A minibinder against a Prevotellaceae DUF3791 domain-containing protein

Target sequence: MDAKLKDMAEYIVIAIHEFAKRHQLEEEQAYRYLNHYKAIDFLENQYDVAHTQSFDDIIEGLTALCQRHGGALV

Starting binder: SLSPAQEATLETLLRIARPILREFLRRRRAEADEEEGEEGEAAVEAELERIFPIAARALRRSYERIVRAFQ

Predicted structure:
């Protein structure tokens, strides 16, 4: 149980780092953006599927999720 | 191994990791129908303090692997 929570948190933080890199943001800016549009909640709820996919695919999906809710990043 | 800039980035990632892990612990307690209120929050913080050093070490290793992949 504790190992899964650790793995999920690590995964989400690394996804934030990769999102920041993809969109040329600072990591804290990426976190605030993703959190605002509920993308952190999405990753948590979909962890079992998400962590089996490439980060390129995940970042594309997060970008699209945020855009659907009014986010400016493309 | 990490540069000063990379250490600063890792420190930001660790600051982000703590509230994420705290919320996961809260949700696990709620799903287990455990006590809430002040006692529940104390239990969450105690577990967080126990788990976070382990999670931080793992995050450092993952970040170091990512940094090396771009060299």
């Amino acid at each position: 149980m504790d190992a899964k929570l650790k793995d999920m948190a690590e995964y989400i933080v690394i996804a934030i780092h990769e999102f920041a890199k993809r969109h040329q943001l600072e990591e804290e800016q990426a976190y605030r953006y993703l959190n605002h549009y509920k993308a952190i909640d999405f990753l948590e709820n979909q962890y079992d599927v998400a962590h089996t996919q490439s980060f390129d695919d995940i970042i594309e999906g997060l970008t699209a999720l945020c855009q659907r809710h009014g986010g400016a990043l493309v | 191994s990490l540069s000063p800039a990379q250490e600063a980035t890792l420190e930001t990632l660790l600051r982000i990791a703590r509230p994420i892990l705290r919320e996961f612990l809260r949700r696990r307690r709620a799903e287990a129908d455990e006590e809430e209120g002040e006692e529940g929050e104390a239990a969450v913080e105690a577990e967080l303090e126990r788990i976070f050093p382990i999670a931080a070490r793992a995050l450092r290793r993952s970040y170091e692997r990512i940094v090396r992949a771009f060299q």

The site on the DUF3791 protein was almost entirely helical. It offered a nonpolar patch, including Leu5, Met8, Ala9, Ile12, Val13 and Tyr31, alongside the acidic Asp2, Glu10, Glu27, Glu28, Asp41 and Glu44. The 71-residue binder met it with two helices: the first covered much of the patch, and the second ran from target Asp2 to Lys21.

Each mutant was ranked against the incumbent, the best design up to that point. All structures and effects came from computational prediction, and nothing was measured in a laboratory.

1. E23R lowered predicted affinity. Glu23, on the binder's first helix, had made no stable contact with the target, and the arginine mutant could not be placed reliably, so the contacts did not explain the loss.

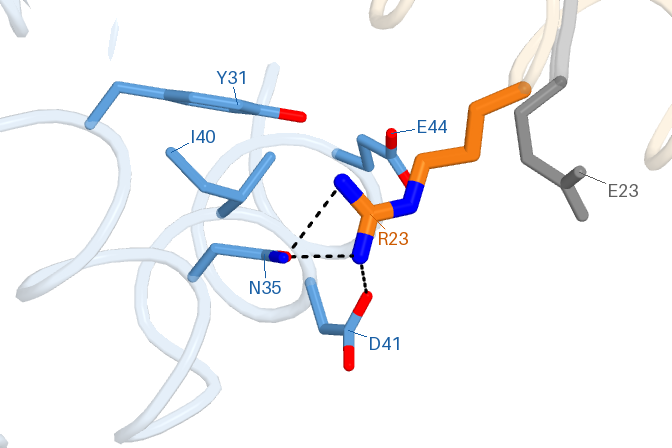
E23R, with the old side chain gray, the new one orange, and target Tyr31, Asn35, Ile40, Asp41 and Glu44 blue. The close-ups each come from a single predicted structure, whose polar contacts are dashed; the text follows the consensus of the predictions, so the two can differ.

2. I16W was predicted to destabilize the complex. Binder Ile16, on the first helix, had rested against target Ile16, Glu27 and Tyr31. No dependable binding geometry emerged with tryptophan, whose rigid rings may have been too bulky for that space.

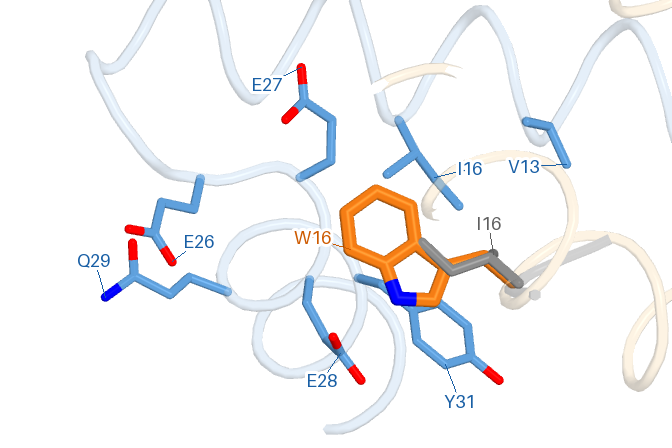
I16W overlaid on the incumbent's pose, near target Val13, Ile16, Glu27, Glu28 and Tyr31.

3. Together, L13E, F24H and R27K gave lower predicted affinity. On the first helix, Leu13 had touched target Val13, His17 and Glu27; Phe24 had covered target Leu5, Met8, Ala9, Ile12 and Glu44; and Arg27 had formed salt bridges with target Asp41 and Glu44. The mutant's placement was uncertain. Making nonpolar contacts polar was a plausible cause, but no substitution could be singled out.

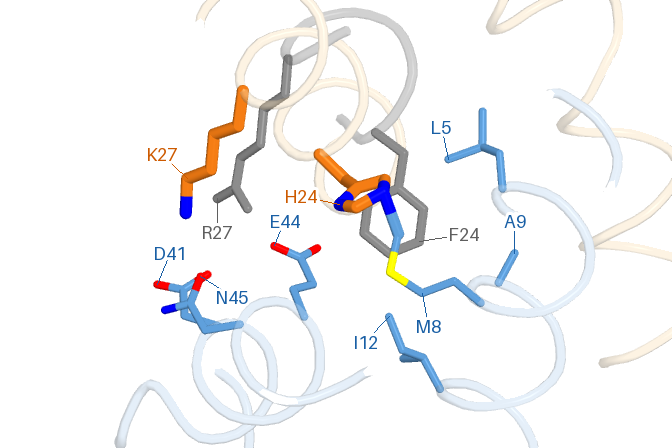
F24H and R27K beside target Leu5, Met8, Ala9, Ile12, Asp41 and Glu44.

4. Predicted affinity was lower with I51R. Ile51, on the binder's second helix, had leaned on target Asp2. Although arginine could in principle pair with that acid, the mutant had no convincing bound arrangement, suggesting that a nearby opposite charge was not enough.

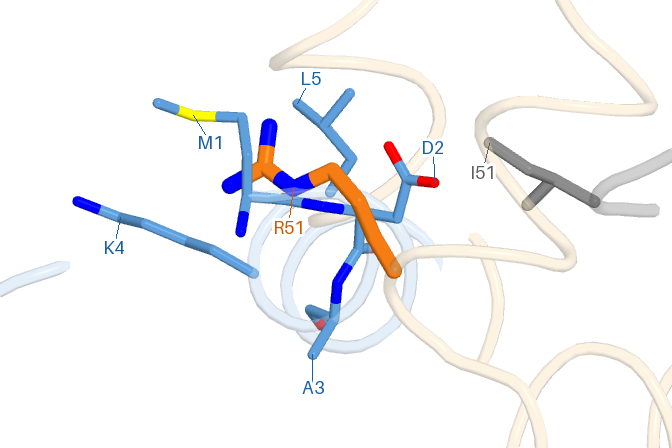
I51R overlaid on the incumbent's pose, with target Met1 through Leu5.

5. The R27N substitution was predicted to destabilize the complex. Binder Arg27 had bridged to target Asp41 and Glu44, whereas the mutant could not be positioned with confidence. Asparagine, short and neutral, probably lacked both the reach and the charge for this acidic edge.

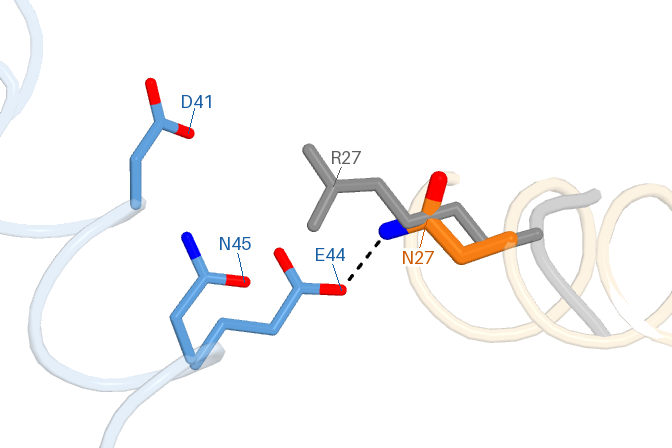
R27N with target Asp41, Glu44 and Asn45.

6. R28Q left predicted affinity about the same and was not kept. Arg28, on the first helix, had paired with target Asp2 and lain against target Leu5, while glutamine only grazed Leu5. That salt bridge appeared dispensable.

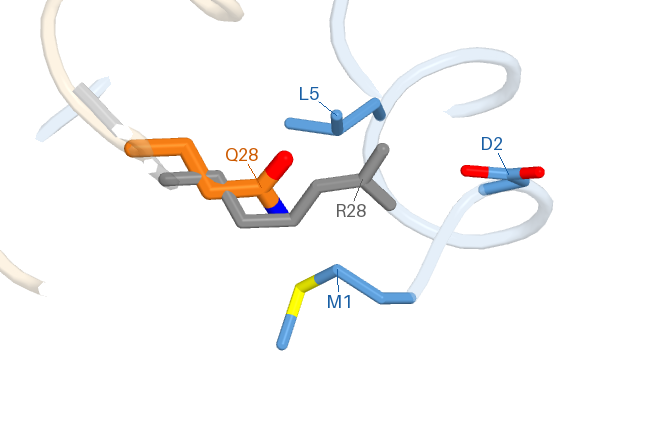
R28Q with target Met1, Asp2 and Leu5.

7. The L13V mutant had lower predicted affinity. Binder Leu13 had spanned target Val13, His17 and Glu27, and with valine the binding mode became unclear. Valine is also nonpolar, so its shorter reach or weaker preference for helices may have been responsible.

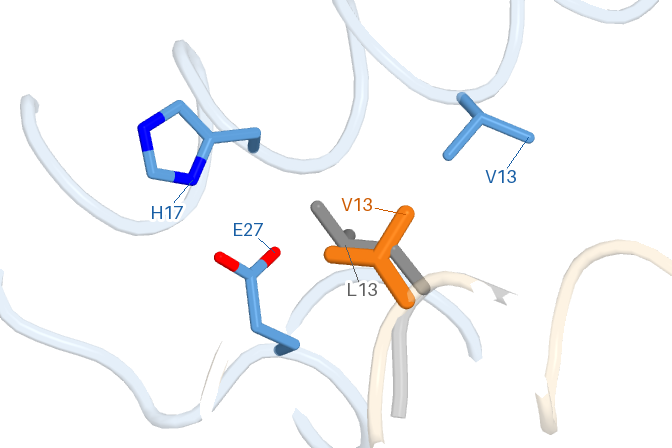
L13V with target Val13, His17 and Glu27.

8. F70N was predicted to stabilize the complex greatly, and this mutant replaced the starting design as incumbent. Phe70, near the end of the second helix, had lain against target Lys21, which asparagine only brushed. Elsewhere, binder Thr12 gained contact with target Glu28. A small polar residue may have suited this peripheral position better than an aromatic ring, though the contacts hardly accounted for so large a gain.

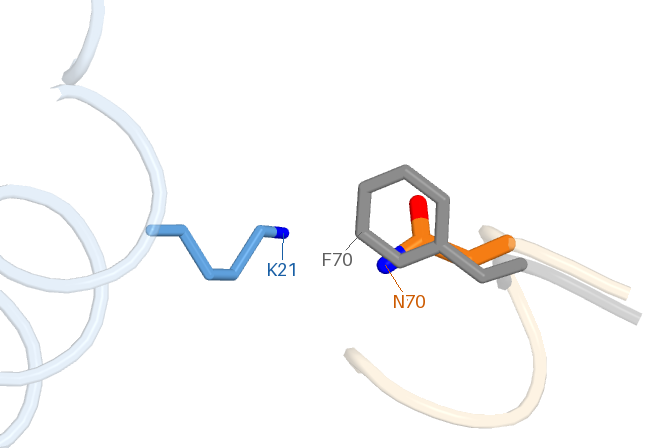
F70N with target Lys21.

9. With L13A, predicted affinity was far lower than the new incumbent's. Alanine removed most of the binder side chain that had met target Val13, His17 and Glu27, and no reliable complex was modelled. Since alanine favors helices, lost packing was the likelier common explanation for this result and the valine one.

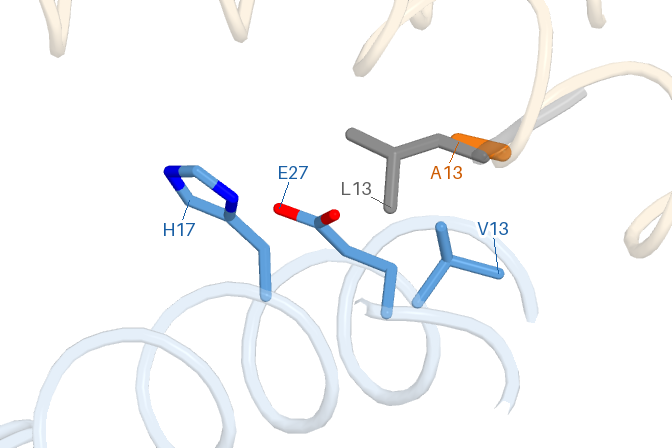
L13A overlaid on the incumbent's pose, with target Val13, His17 and Glu27.

10. I16V was predicted to destabilize the complex severely. In the incumbent, binder Ile16 touched target Glu27, Glu28 and Tyr31; the mutant's position was unresolved. Valine is just one carbon smaller, so this result and the tryptophan one suggested a space that needed filling without crowding.

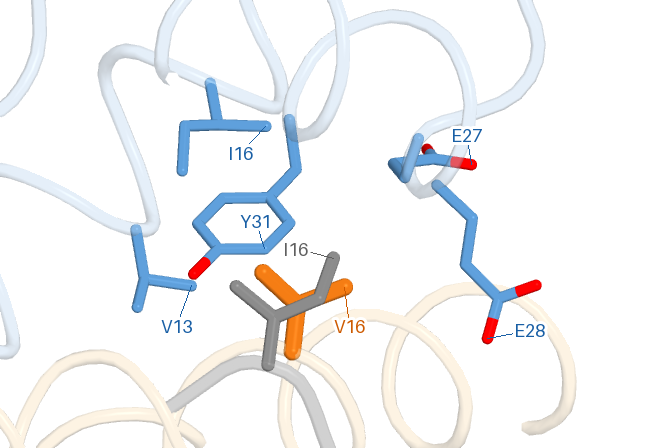
I16V with target Val13, Ile16, Glu27, Glu28 and Tyr31.

11. F24L made predicted affinity far higher and was carried forward with F70N. Leucine kept the ring's contacts with target Met8, Ala9 and Glu44 but gave up Leu5 and Ile12, which were picked up by binder Leu25 and Ile20, respectively. The smaller side chain may have let the first helix settle better on the nonpolar patch. The gain came even though binder Arg27 lost its bridge to target Asp41 and binder Glu23 came near the like-charged target Glu44.

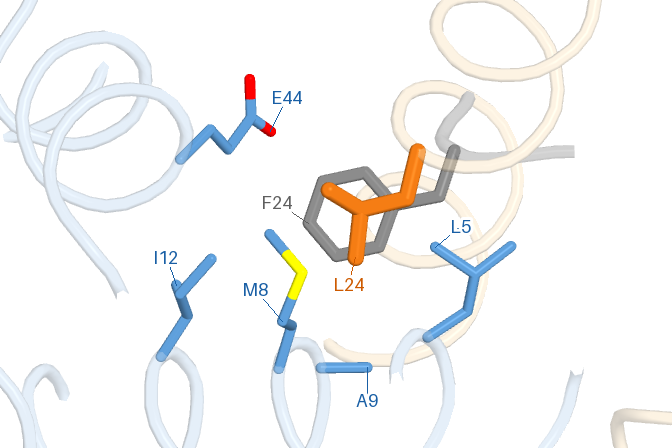
F24L with target Leu5, Met8, Ala9, Ile12 and Glu44.

12. The combination of E23R, A55L and L59I was predicted to stabilize the complex and became the incumbent. Where binder Glu23 had faced a like charge, arginine formed salt bridges with target Asp41 and Glu44, hydrogen-bonded to Asn35 and lay against Ile40. On the second helix, Leu55 reached target Ala9 and Glu10 as well as the Lys6 that alanine had touched, while Ile59 kept target Val13 and exchanged Ile14 for Glu10. E23R alone had been unfavorable in the starting design, so its effect may have depended on the surrounding sequence, or its companions may have supplied the gain.

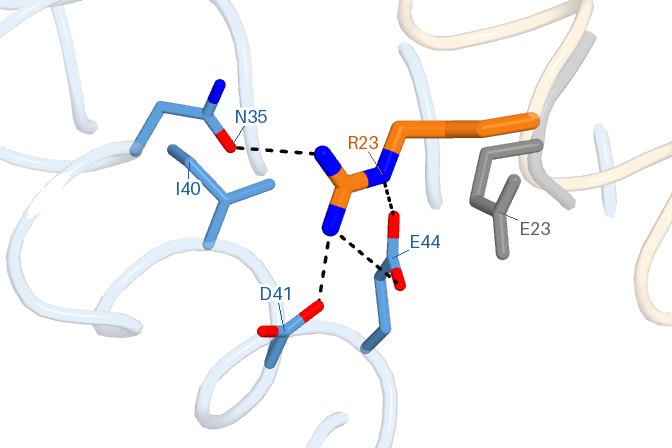
E23R with target Asn35, Ile40, Asp41 and Glu44.

13. Predicted affinity was essentially unchanged by I66T, and the incumbent stayed. Ile66, on the second helix, had sat against target Ile14 and His17, whereas threonine only skimmed target His17, Glu18 and Lys21. Close nonpolar packing seemed unnecessary here.

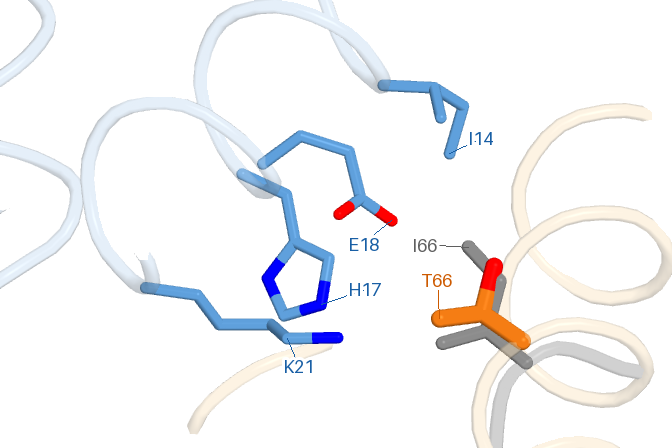
I66T with target Ile14, His17, Glu18 and Lys21.

14. I54L was predicted to leave the complex about as stable and was not adopted. The binder's second-helix contact from Ile54 to target Lys6 became marginal with leucine, while binder Ala58 gained target Glu10 and binder Glu47 moved clear of the like-charged target Asp2. These shifts may have been minor or may have cancelled.

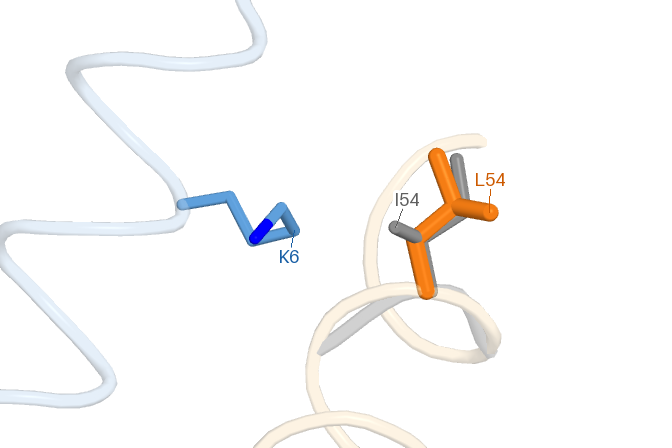
I54L with target Lys6.

15. A mutant carrying I16M, L25F and R50P roughly matched the incumbent in predicted affinity and did not replace it. Binder Met16 kept target Ile16 and Glu27 but lost Tyr31. Binder Phe25 added target Asp2 to the existing Leu5 contact, and Pro50 removed a salt bridge from the second helix to target Asp2. Proline usually strains a helix, so the level result could have concealed opposing effects.

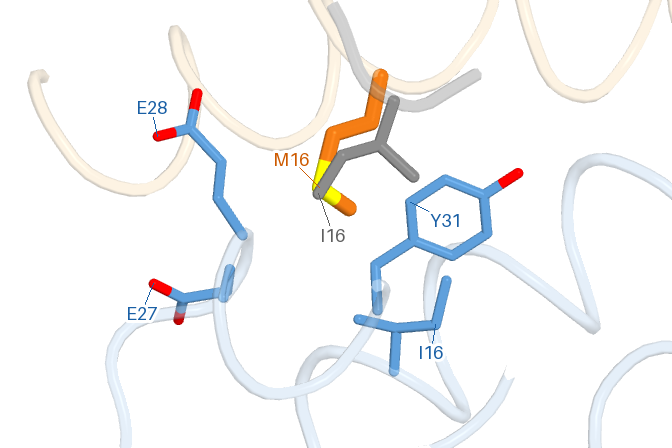
I16M with target Ile16, Glu27, Glu28 and Tyr31.

16. I16Y, L24K and I59L together gave far lower predicted affinity. The mutant had no trustworthy placement. Tyrosine put a ring where binder Ile16 had fitted against target Ile16, Glu27 and Tyr31, and lysine brought a charge to the binder position covering target Leu5, Met8 and Ala9. Either seemed a likelier cause than restoring the binder's original Leu59 beside target Val13, but the effects were not separated.

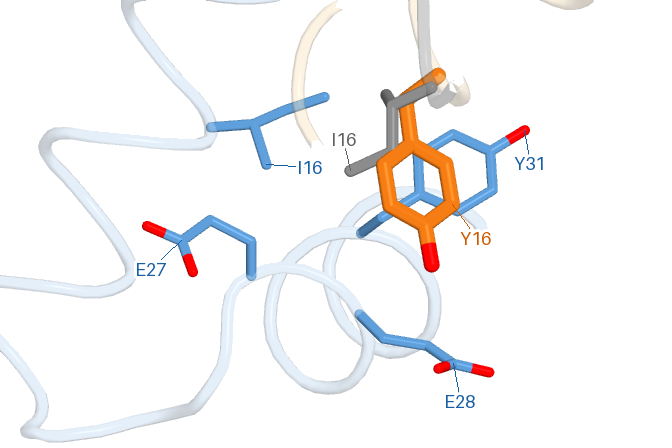
I16Y with target Ile16, Glu27, Glu28 and Tyr31.

17. A17I was predicted to destabilize the complex strongly. Ala17, on the first helix, had scarcely reached target Val13, while isoleucine pressed on both target Ala9 and Val13. However, binder Ile20 lost target Ala9, and binder Arg50 lost its bridge to target Asp2. The added bulk may have wedged the binder out of its better fit.

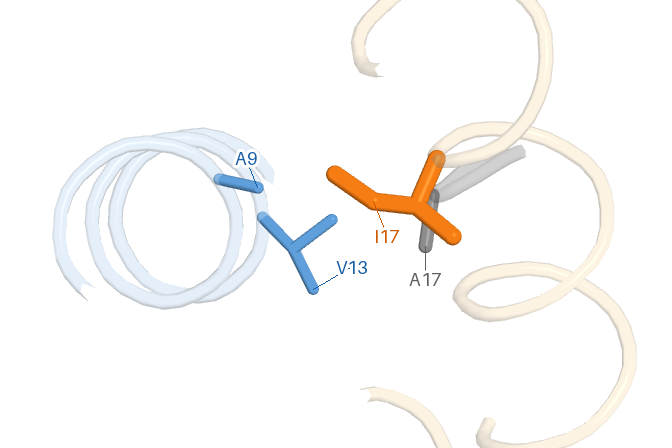
A17I with target Ala9 and Val13.

18. With R15F, I20W and R27S, predicted affinity was far lower. On the first helix, Arg15 had paired with target Glu28, Ile20 had nestled against target Ala9, Ile12 and Tyr31, and Arg27 had engaged target Glu44 and Asn45. No credible bound structure remained. Lost charge pairing and crowding by tryptophan were both plausible, and their shares were unknown.

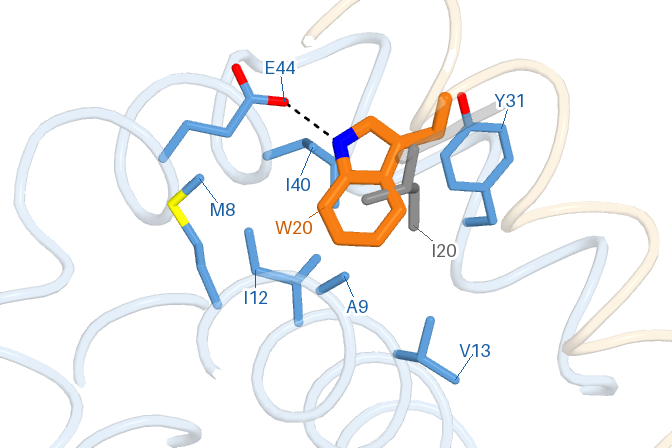
I20W with target Met8, Ala9, Ile12, Val13 and Tyr31.

The best design overall was mutant 12, which carried E23R, F24L, A55L, L59I and F70N and had far higher predicted affinity than the start.

Final binder: SLSPAQEATLETLLRIARPILRRLLRRRRAEADEEEGEEGEAAVEAELERIFPILARAIRRSYERIVRANQ

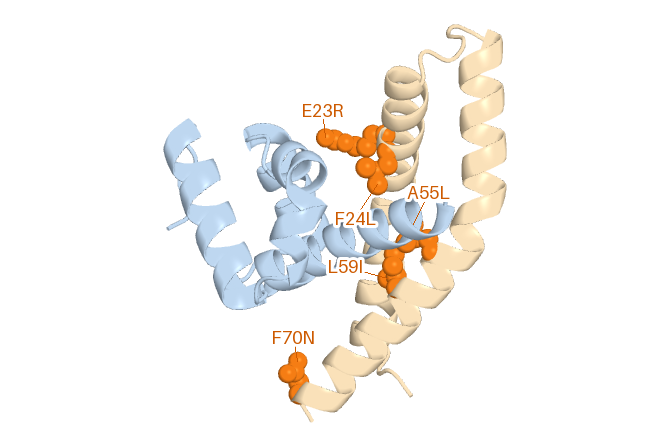
The final complex, with the target pale blue, the binder pale orange and the side chains that differ from the start as orange spheres.

The predictions favored an interface carried by medium-sized aliphatic side chains on the binder's first helix: Leu13 against target Val13 and His17, Ile16 and Ile20 around target Tyr31, and leucine in preference to phenylalanine at position 24, over target Met8 and Ala9. Among them, position 17 did better as a small alanine. The best design also set Arg15 against target Glu28, Arg23 and Arg27 against the acidic edge around target Glu44, and Leu55 and Ile59 along target Lys6 to Val13, although of these only Arg27 was supported by a single substitution. Asparagine was strongly preferred to phenylalanine at binder position 70, while positions 28, 54 and 66 tolerated the changes tried.

The predictions disfavored shortening binder Leu13 or Ile16, placing a large ring at 16, adding bulk at 17, losing the arginine at 27 and introducing one at 51. Polar or charged residues at 13 and 24 and tryptophan at 20 also looked worth avoiding, though that evidence came only from combined substitutions.